Nanobody variants against a bacterial UPF0033 domain-containing protein

The starting design is a 126-residue nanobody that sits against a mostly helical surface of a bacterial UPF0033 domain-containing protein. All structures here are modeled, and every verdict on binding is a prediction drawn from them, not a measurement.

Target sequence: MHDVTATLDITREVCPMTYVRTKLKLESLGSGAVLEVFLKGSEPLKNVPRSAREEGHEVLALEPRPDGTHRLLLRKQGR

Starting nanobody: EVQLLESGGGEVQPGGSLRLSCAASGFTLSSAAMSWYRQAPGKQREWVSTIDSDGDTVYAESVKGRFTISRDNAKNTLYLQMSSLRAEDTAVYYCAAHLLYFRGSSMYGATIKKYWGQGTLVTVKP

The two are predicted to dock like this:
């Protein structure tokens, strides 16, 4: 169980805004922060966790939800 | 040219309150993620609070419940209302802006630049 620092809902976004909004949110937080992201669709499910890892962040969890969305937990790494 | 200008620092008794302001120019404040940081003497600069472009706010645990970040989009100004101040809150407080810049048409062509103000000193007297 992780204490969530901030929550971002991108379930209504389409690429490229799905990762763009996630990146901006992470950049604006302190190091070690845990960002909860709600997302929907095959493209964000693939691209957002992958892109977060490529930027050096940690994927803590990715869980399906009953309403067809997913809950992604990211930990901000670095400065 | 992007500029951030902090004001509102000063001396205050423990338990007191201060409101910091950060006047922004060269960009629309509501289009950015705006943050406060602070740096105590001899310490690393630490993140305090953020208000994102959607207006969602988040706080470092050490200030949660005591500090409130807000903005006035008509005045292009960011605020930090500080209350229940303690000696450990003594620091230079910095306003920061995180601006999104697109290069090309790719979803990964965006960059984020961080801009800093000059800082304003807050001293909580013993």

Numbering runs sequentially along each chain, not by an antibody scheme. From CDR3, His98, Leu100 and Met107 rest on target Ser28, Val20 and Pro16, respectively, while Ile112 covers target Lys23, Leu24 and Glu27. Ala33 of CDR1 also meets target Leu24. In CDR2, Asp52 and Asp54 form salt bridges with target Lys25 and Arg21, and Val58 lies against target Thr5, Ala6 and Leu29. Binder Trp47 and Thr50 hydrogen bond to the target backbone at Ser28.

Round 1 tests S35Y in CDR1, which comes out behind the starting design in the prediction. The serine only grazes target Ser28, and the tyrosine variant has no reliable pose. There may be too little room for a ring.

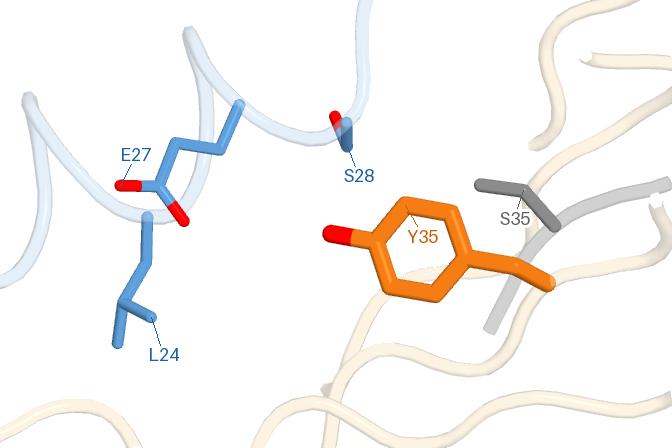
S35Y near target Leu24, Glu27 and Ser28, with the old side chain gray, the new one orange and target residues blue. Only one of the repeated predictions is pictured each time, with dashes for its possible hydrogen bonds; some don't hold up in repeat predictions, and the text doesn't count them.

In round 2, M107L comes out about level. Leucine keeps the contact with target Pro16 and adds Cys15, but with no predicted benefit, so methionine stays.

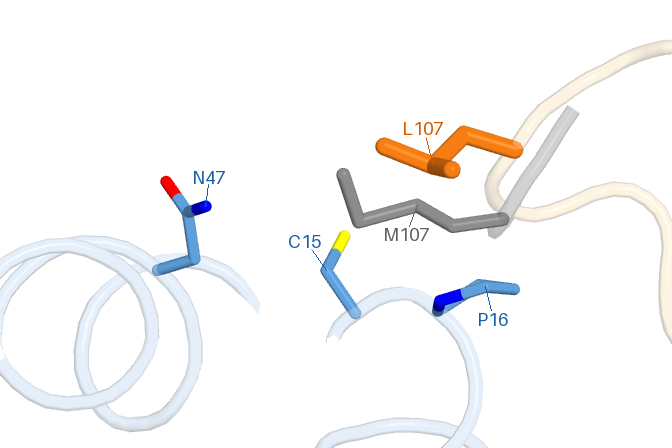
M107L with target Cys15, Pro16 and Asn47.

Round 3, A33S, also leaves the prediction about even. Serine stays against target Leu24 and hydrogen bonds to Ser28, while binder His98 picks up target Glu27 and binder Phe102 reaches target Met17. Added contacts do not always mean a better design, and the mutation is dropped.

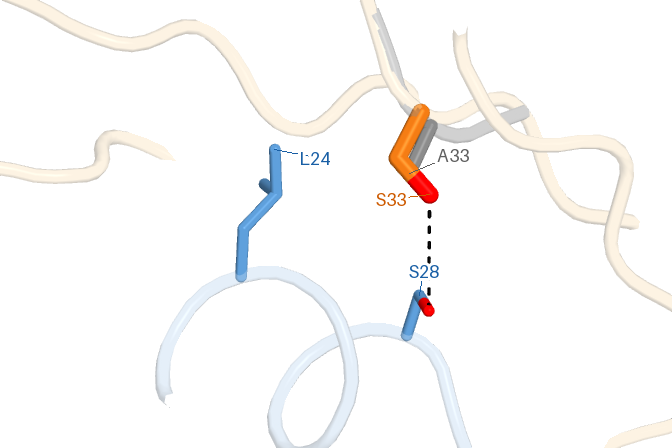
A33S with target Leu24 and Ser28.

With H98R, round 4 falls behind. Histidine lies against target Ser28, whereas the arginine variant cannot be placed with confidence. A long, charged side chain may be hard to accommodate so near the helix.

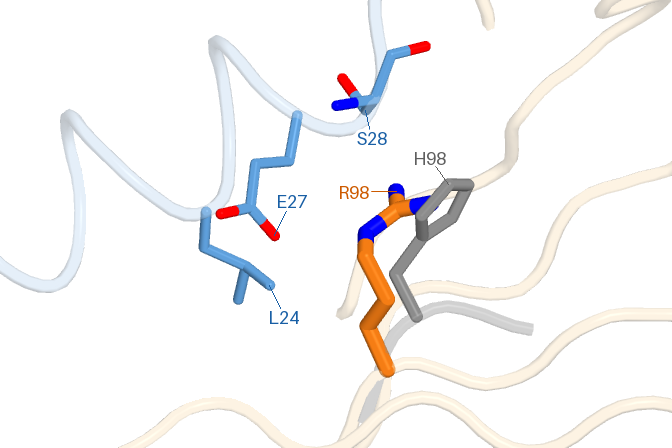
H98R with target Leu24, Glu27 and Ser28.

Round 5 combines D52S/A110V and comes out behind. Serine cannot keep the salt bridge to target Lys25, and valine enlarges a CDR3 residue that only brushes target Val20 and Lys23. The resulting pose is uncertain, and this round cannot separate the mutations.

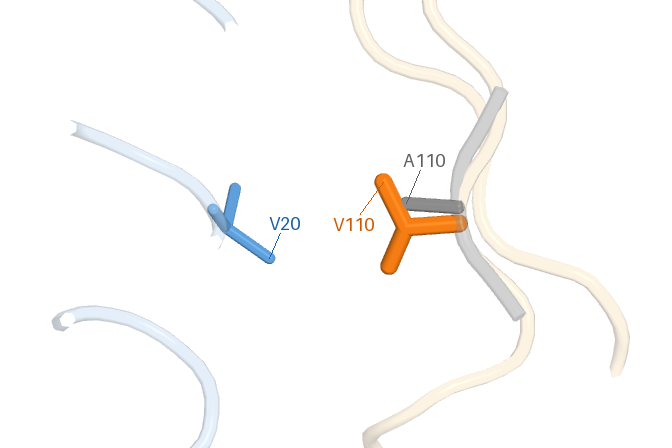
A110V with target Val20.

V58D, in round 6, trails in the prediction. Valine's contacts with target Thr5, Ala6 and Leu29 give way to a model with no dependable pose, perhaps because a charge is costly on this largely nonpolar patch.

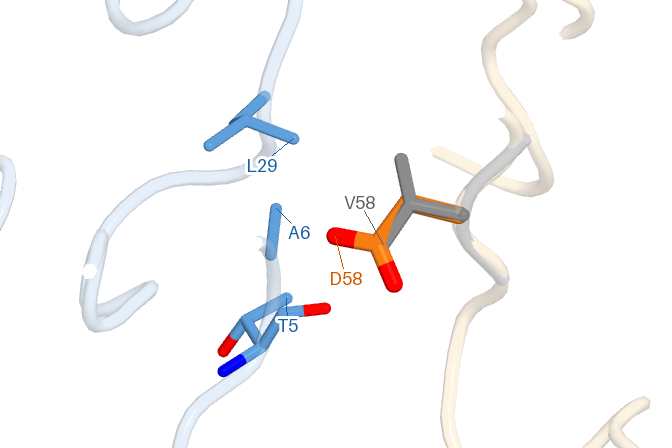
V58D laid onto the earlier design's pose, with target Thr5, Ala6 and Leu29.

Round 7 combines A33D/H98L and comes out far ahead, becoming the working design. Position 33 shifts its contact from target Leu24 to Ser28, and Leu98 lies against target Glu27 as well as Ser28. Binder Phe102 and Tyr108 gain contacts with target Met17 and Pro16, respectively, although the salt bridge from binder Asp54 to target Arg21 is lost. Leucine may be easier to bury against the helix than polar histidine, but neither mutation is tested alone, so the credit belongs to the pair.

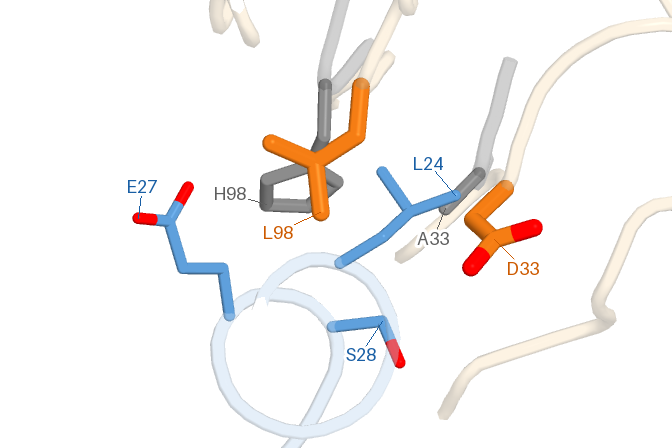
A33D/H98L with target Leu24, Glu27 and Ser28.

In round 8, T50E lands far behind the new working design. Threonine fits against target Ser28 and bonds to its backbone, while the glutamate variant finds no convincing placement. Its length and charge probably suit this close approach poorly.

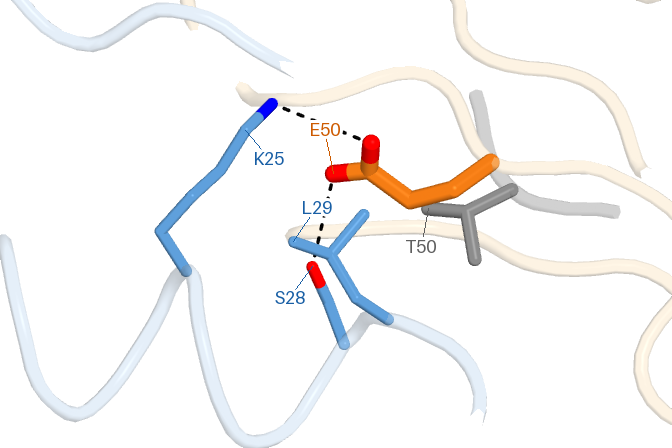
T50E with target Lys25, Ser28 and Leu29.

Round 9 tries I112Q, which the prediction puts far behind. Isoleucine covers target Lys23 and Leu24 in the working design, and with glutamine the pose becomes unreliable. A polar amide is likely a poor partner for leucine and the hydrocarbon stem of lysine.

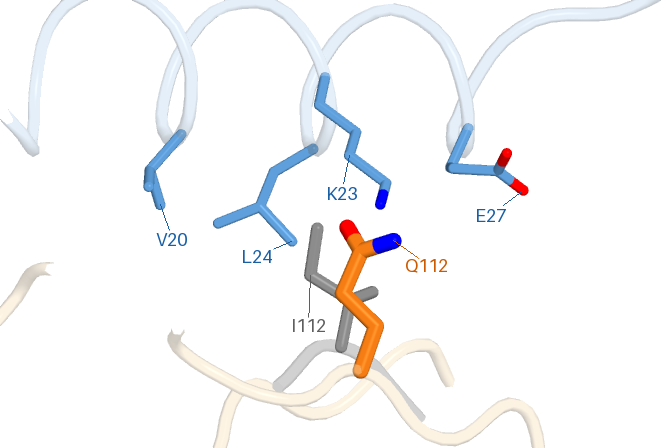
I112Q with target Val20, Lys23, Leu24 and Glu27.

V58D returns in round 10, now alongside Asp33 and Leu98, and comes out far behind. Valine here touches only target Ala6. Aspartate keeps that contact, adds target Leu29 and forms a salt bridge with Lys25, while binder Phe102 loses target Met17. The local gains do not explain the result, though the cost of partly burying a charge might.

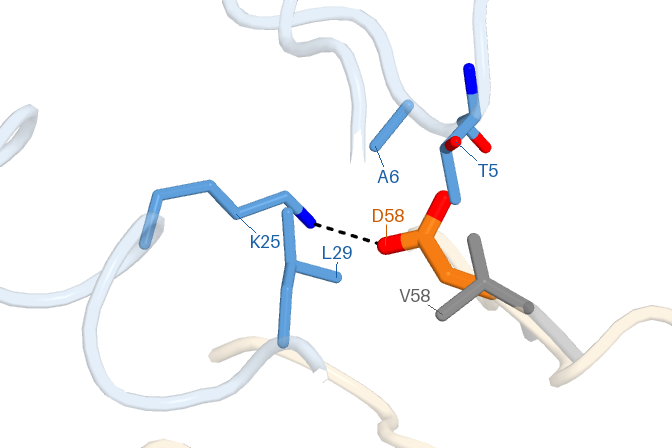
V58D with target Thr5, Ala6, Lys25 and Leu29.

Round 11, A110I, finishes behind. Like alanine, isoleucine rests only on target Val20. Elsewhere binder Leu100 gains target Leu24 and binder Phe102 loses target Met17, suggesting that the extra bulk nudges CDR3 without finding a new partner itself.

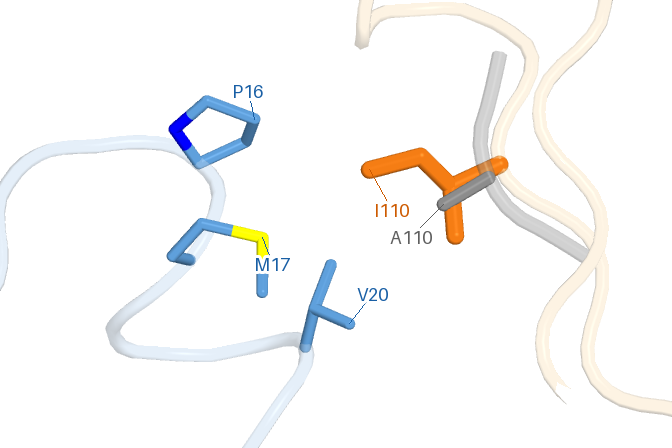
A110I with target Pro16, Met17 and Val20.

In round 12, A110V alone also comes out behind. The contact with target Val20 is unchanged and offers no explanation. Valine and isoleucine both branch next to the backbone, which may be awkward in this loop.

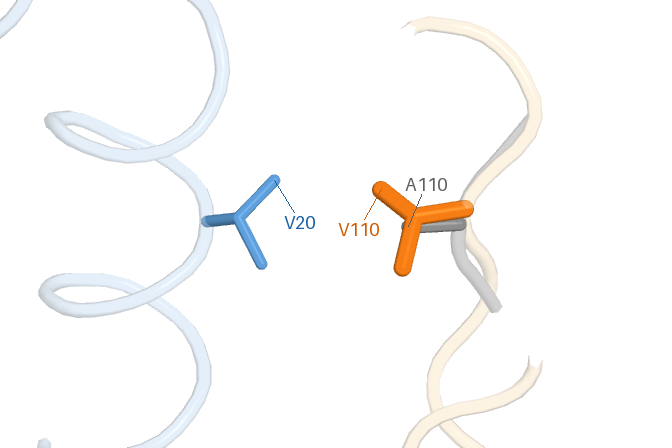
A110V with target Val20.

Round 13 brings A110D, and the design drops far behind. Aspartate scarcely reaches target Val20, and binder Tyr108 loses target Pro16. A carboxylate seems ill matched to this hydrophobic stretch of helix.

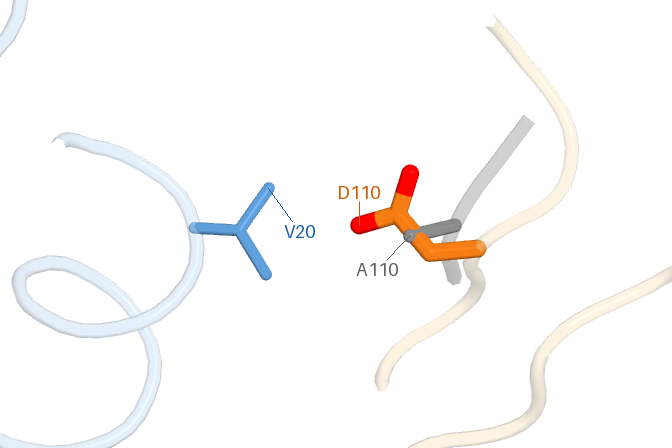
A110D with target Val20.

Y108F/I112W, in round 14, comes out far behind. Tyr108 normally lies on target Cys15 and Pro16, and Ile112 on target Lys23 and Leu24, but the variant has no trustworthy pose. Tryptophan may crowd the helix, although the missing tyrosine hydroxyl could also matter.

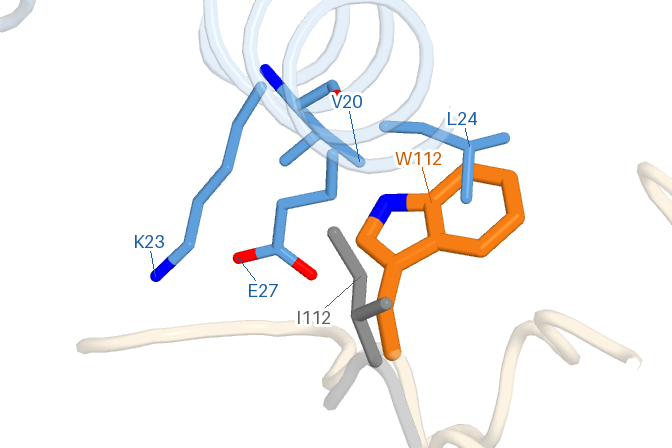
I112W laid onto the earlier design's pose, with target Val20, Lys23, Leu24 and Glu27.

Round 15 tests T50S, which falls behind in the prediction. Serine retains both the packing and the backbone hydrogen bond at target Ser28, so the contacts leave the loss unexplained. Threonine's methyl group may help orient its hydroxyl.

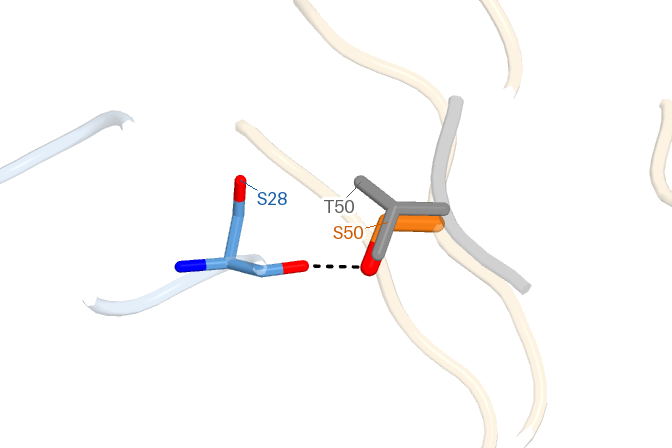
T50S with target Ser28.

In round 16, A110F comes out ahead and joins the working design. Phenylalanine keeps target Val20 and extends to Tyr19 and Lys23, while binder Ile112 regains target Glu27. Since valine and isoleucine fall behind here, hydrophobicity alone seems insufficient. The flat ring, branching farther from the backbone, appears to reach helix surface that they miss.

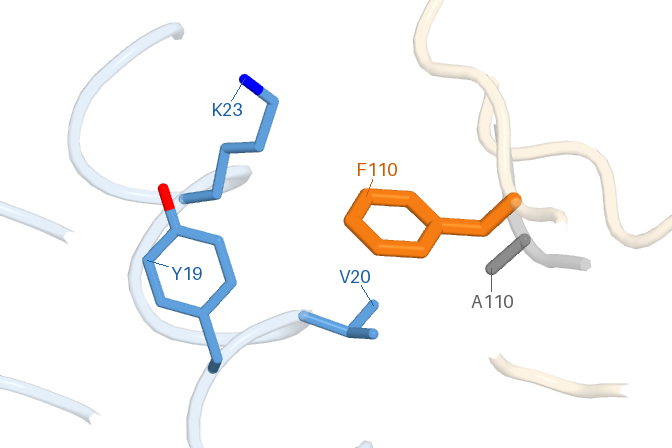
A110F with target Tyr19, Val20 and Lys23.

Round 17, V58N, moves ahead in the prediction and is kept. Where valine touches only target Ala6, asparagine also meets Leu29 and hydrogen bonds to Lys25 and the backbone of Thr5. Aspartate is nearly the same shape yet trails on both backgrounds, so the advantage plausibly comes from a neutral amide that can donate hydrogen bonds as well as accept them.

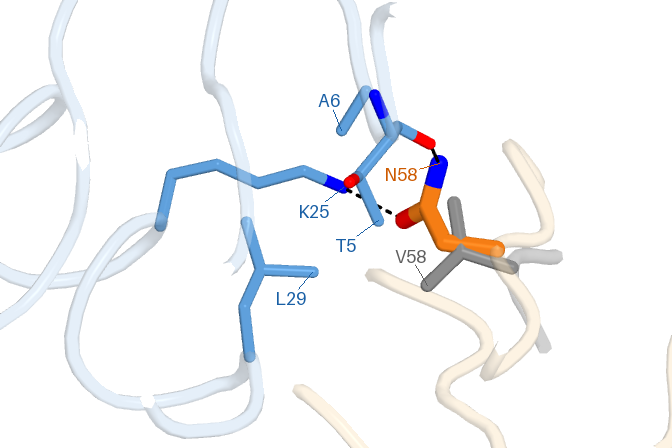
V58N with target Thr5, Ala6, Lys25 and Leu29.

The best design of the series carries A33D/V58N/H98L/A110F. It comes out far ahead of the start in the prediction, with a confidently modeled interface.

Final nanobody: EVQLLESGGGEVQPGGSLRLSCAASGFTLSSADMSWYRQAPGKQREWVSTIDSDGDTNYAESVKGRFTISRDNAKNTLYLQMSSLRAEDTAVYYCAALLLYFRGSSMYGFTIKKYWGQGTLVTVKP

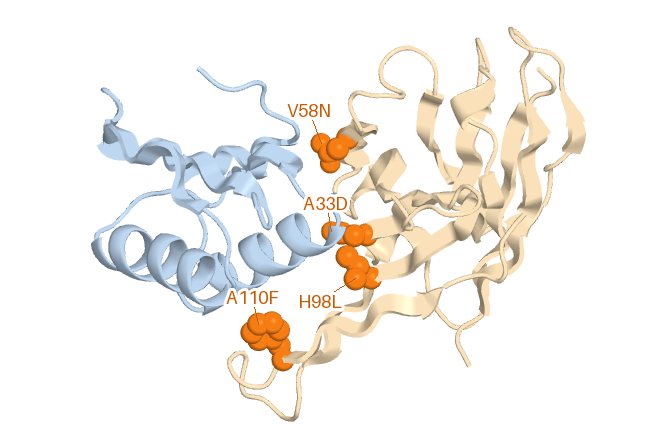
The whole final complex, with the target pale blue, the binder pale orange and the side chains of A33D/V58N/H98L/A110F as orange spheres.

Against this target, the predictions favor a largely hydrophobic CDR3 spread along the helical surface from Pro16 to Ser28. Binder Leu98 covers target Leu24, Glu27 and Ser28, and is favored together with Asp33, which rests on target Leu24 in the final model. Phe110 supplies an aromatic ring across target Tyr19, Val20 and Lys23, and Ile112 supplies a medium-sized aliphatic side chain over target Lys23, Leu24 and Glu27. Binder Leu100, Phe102, Met107 and Tyr108 extend the cover toward target Cys15, with leucine about as good as methionine at 107.

Beside that surface, the favored contacts are more polar. Threonine is preferred at binder position 50, bonding with Trp47 to the target backbone at Ser28, and a neutral amide is preferred at 58. Binder Asp52 and Asp54 pair with target Lys25 and Arg21 in the final model, though neither is tested alone. The predictions argue against aspartate at binder positions 58 and 110, valine or isoleucine at 110, glutamine at 112, glutamate or serine at 50, arginine at 98 and tyrosine at 35.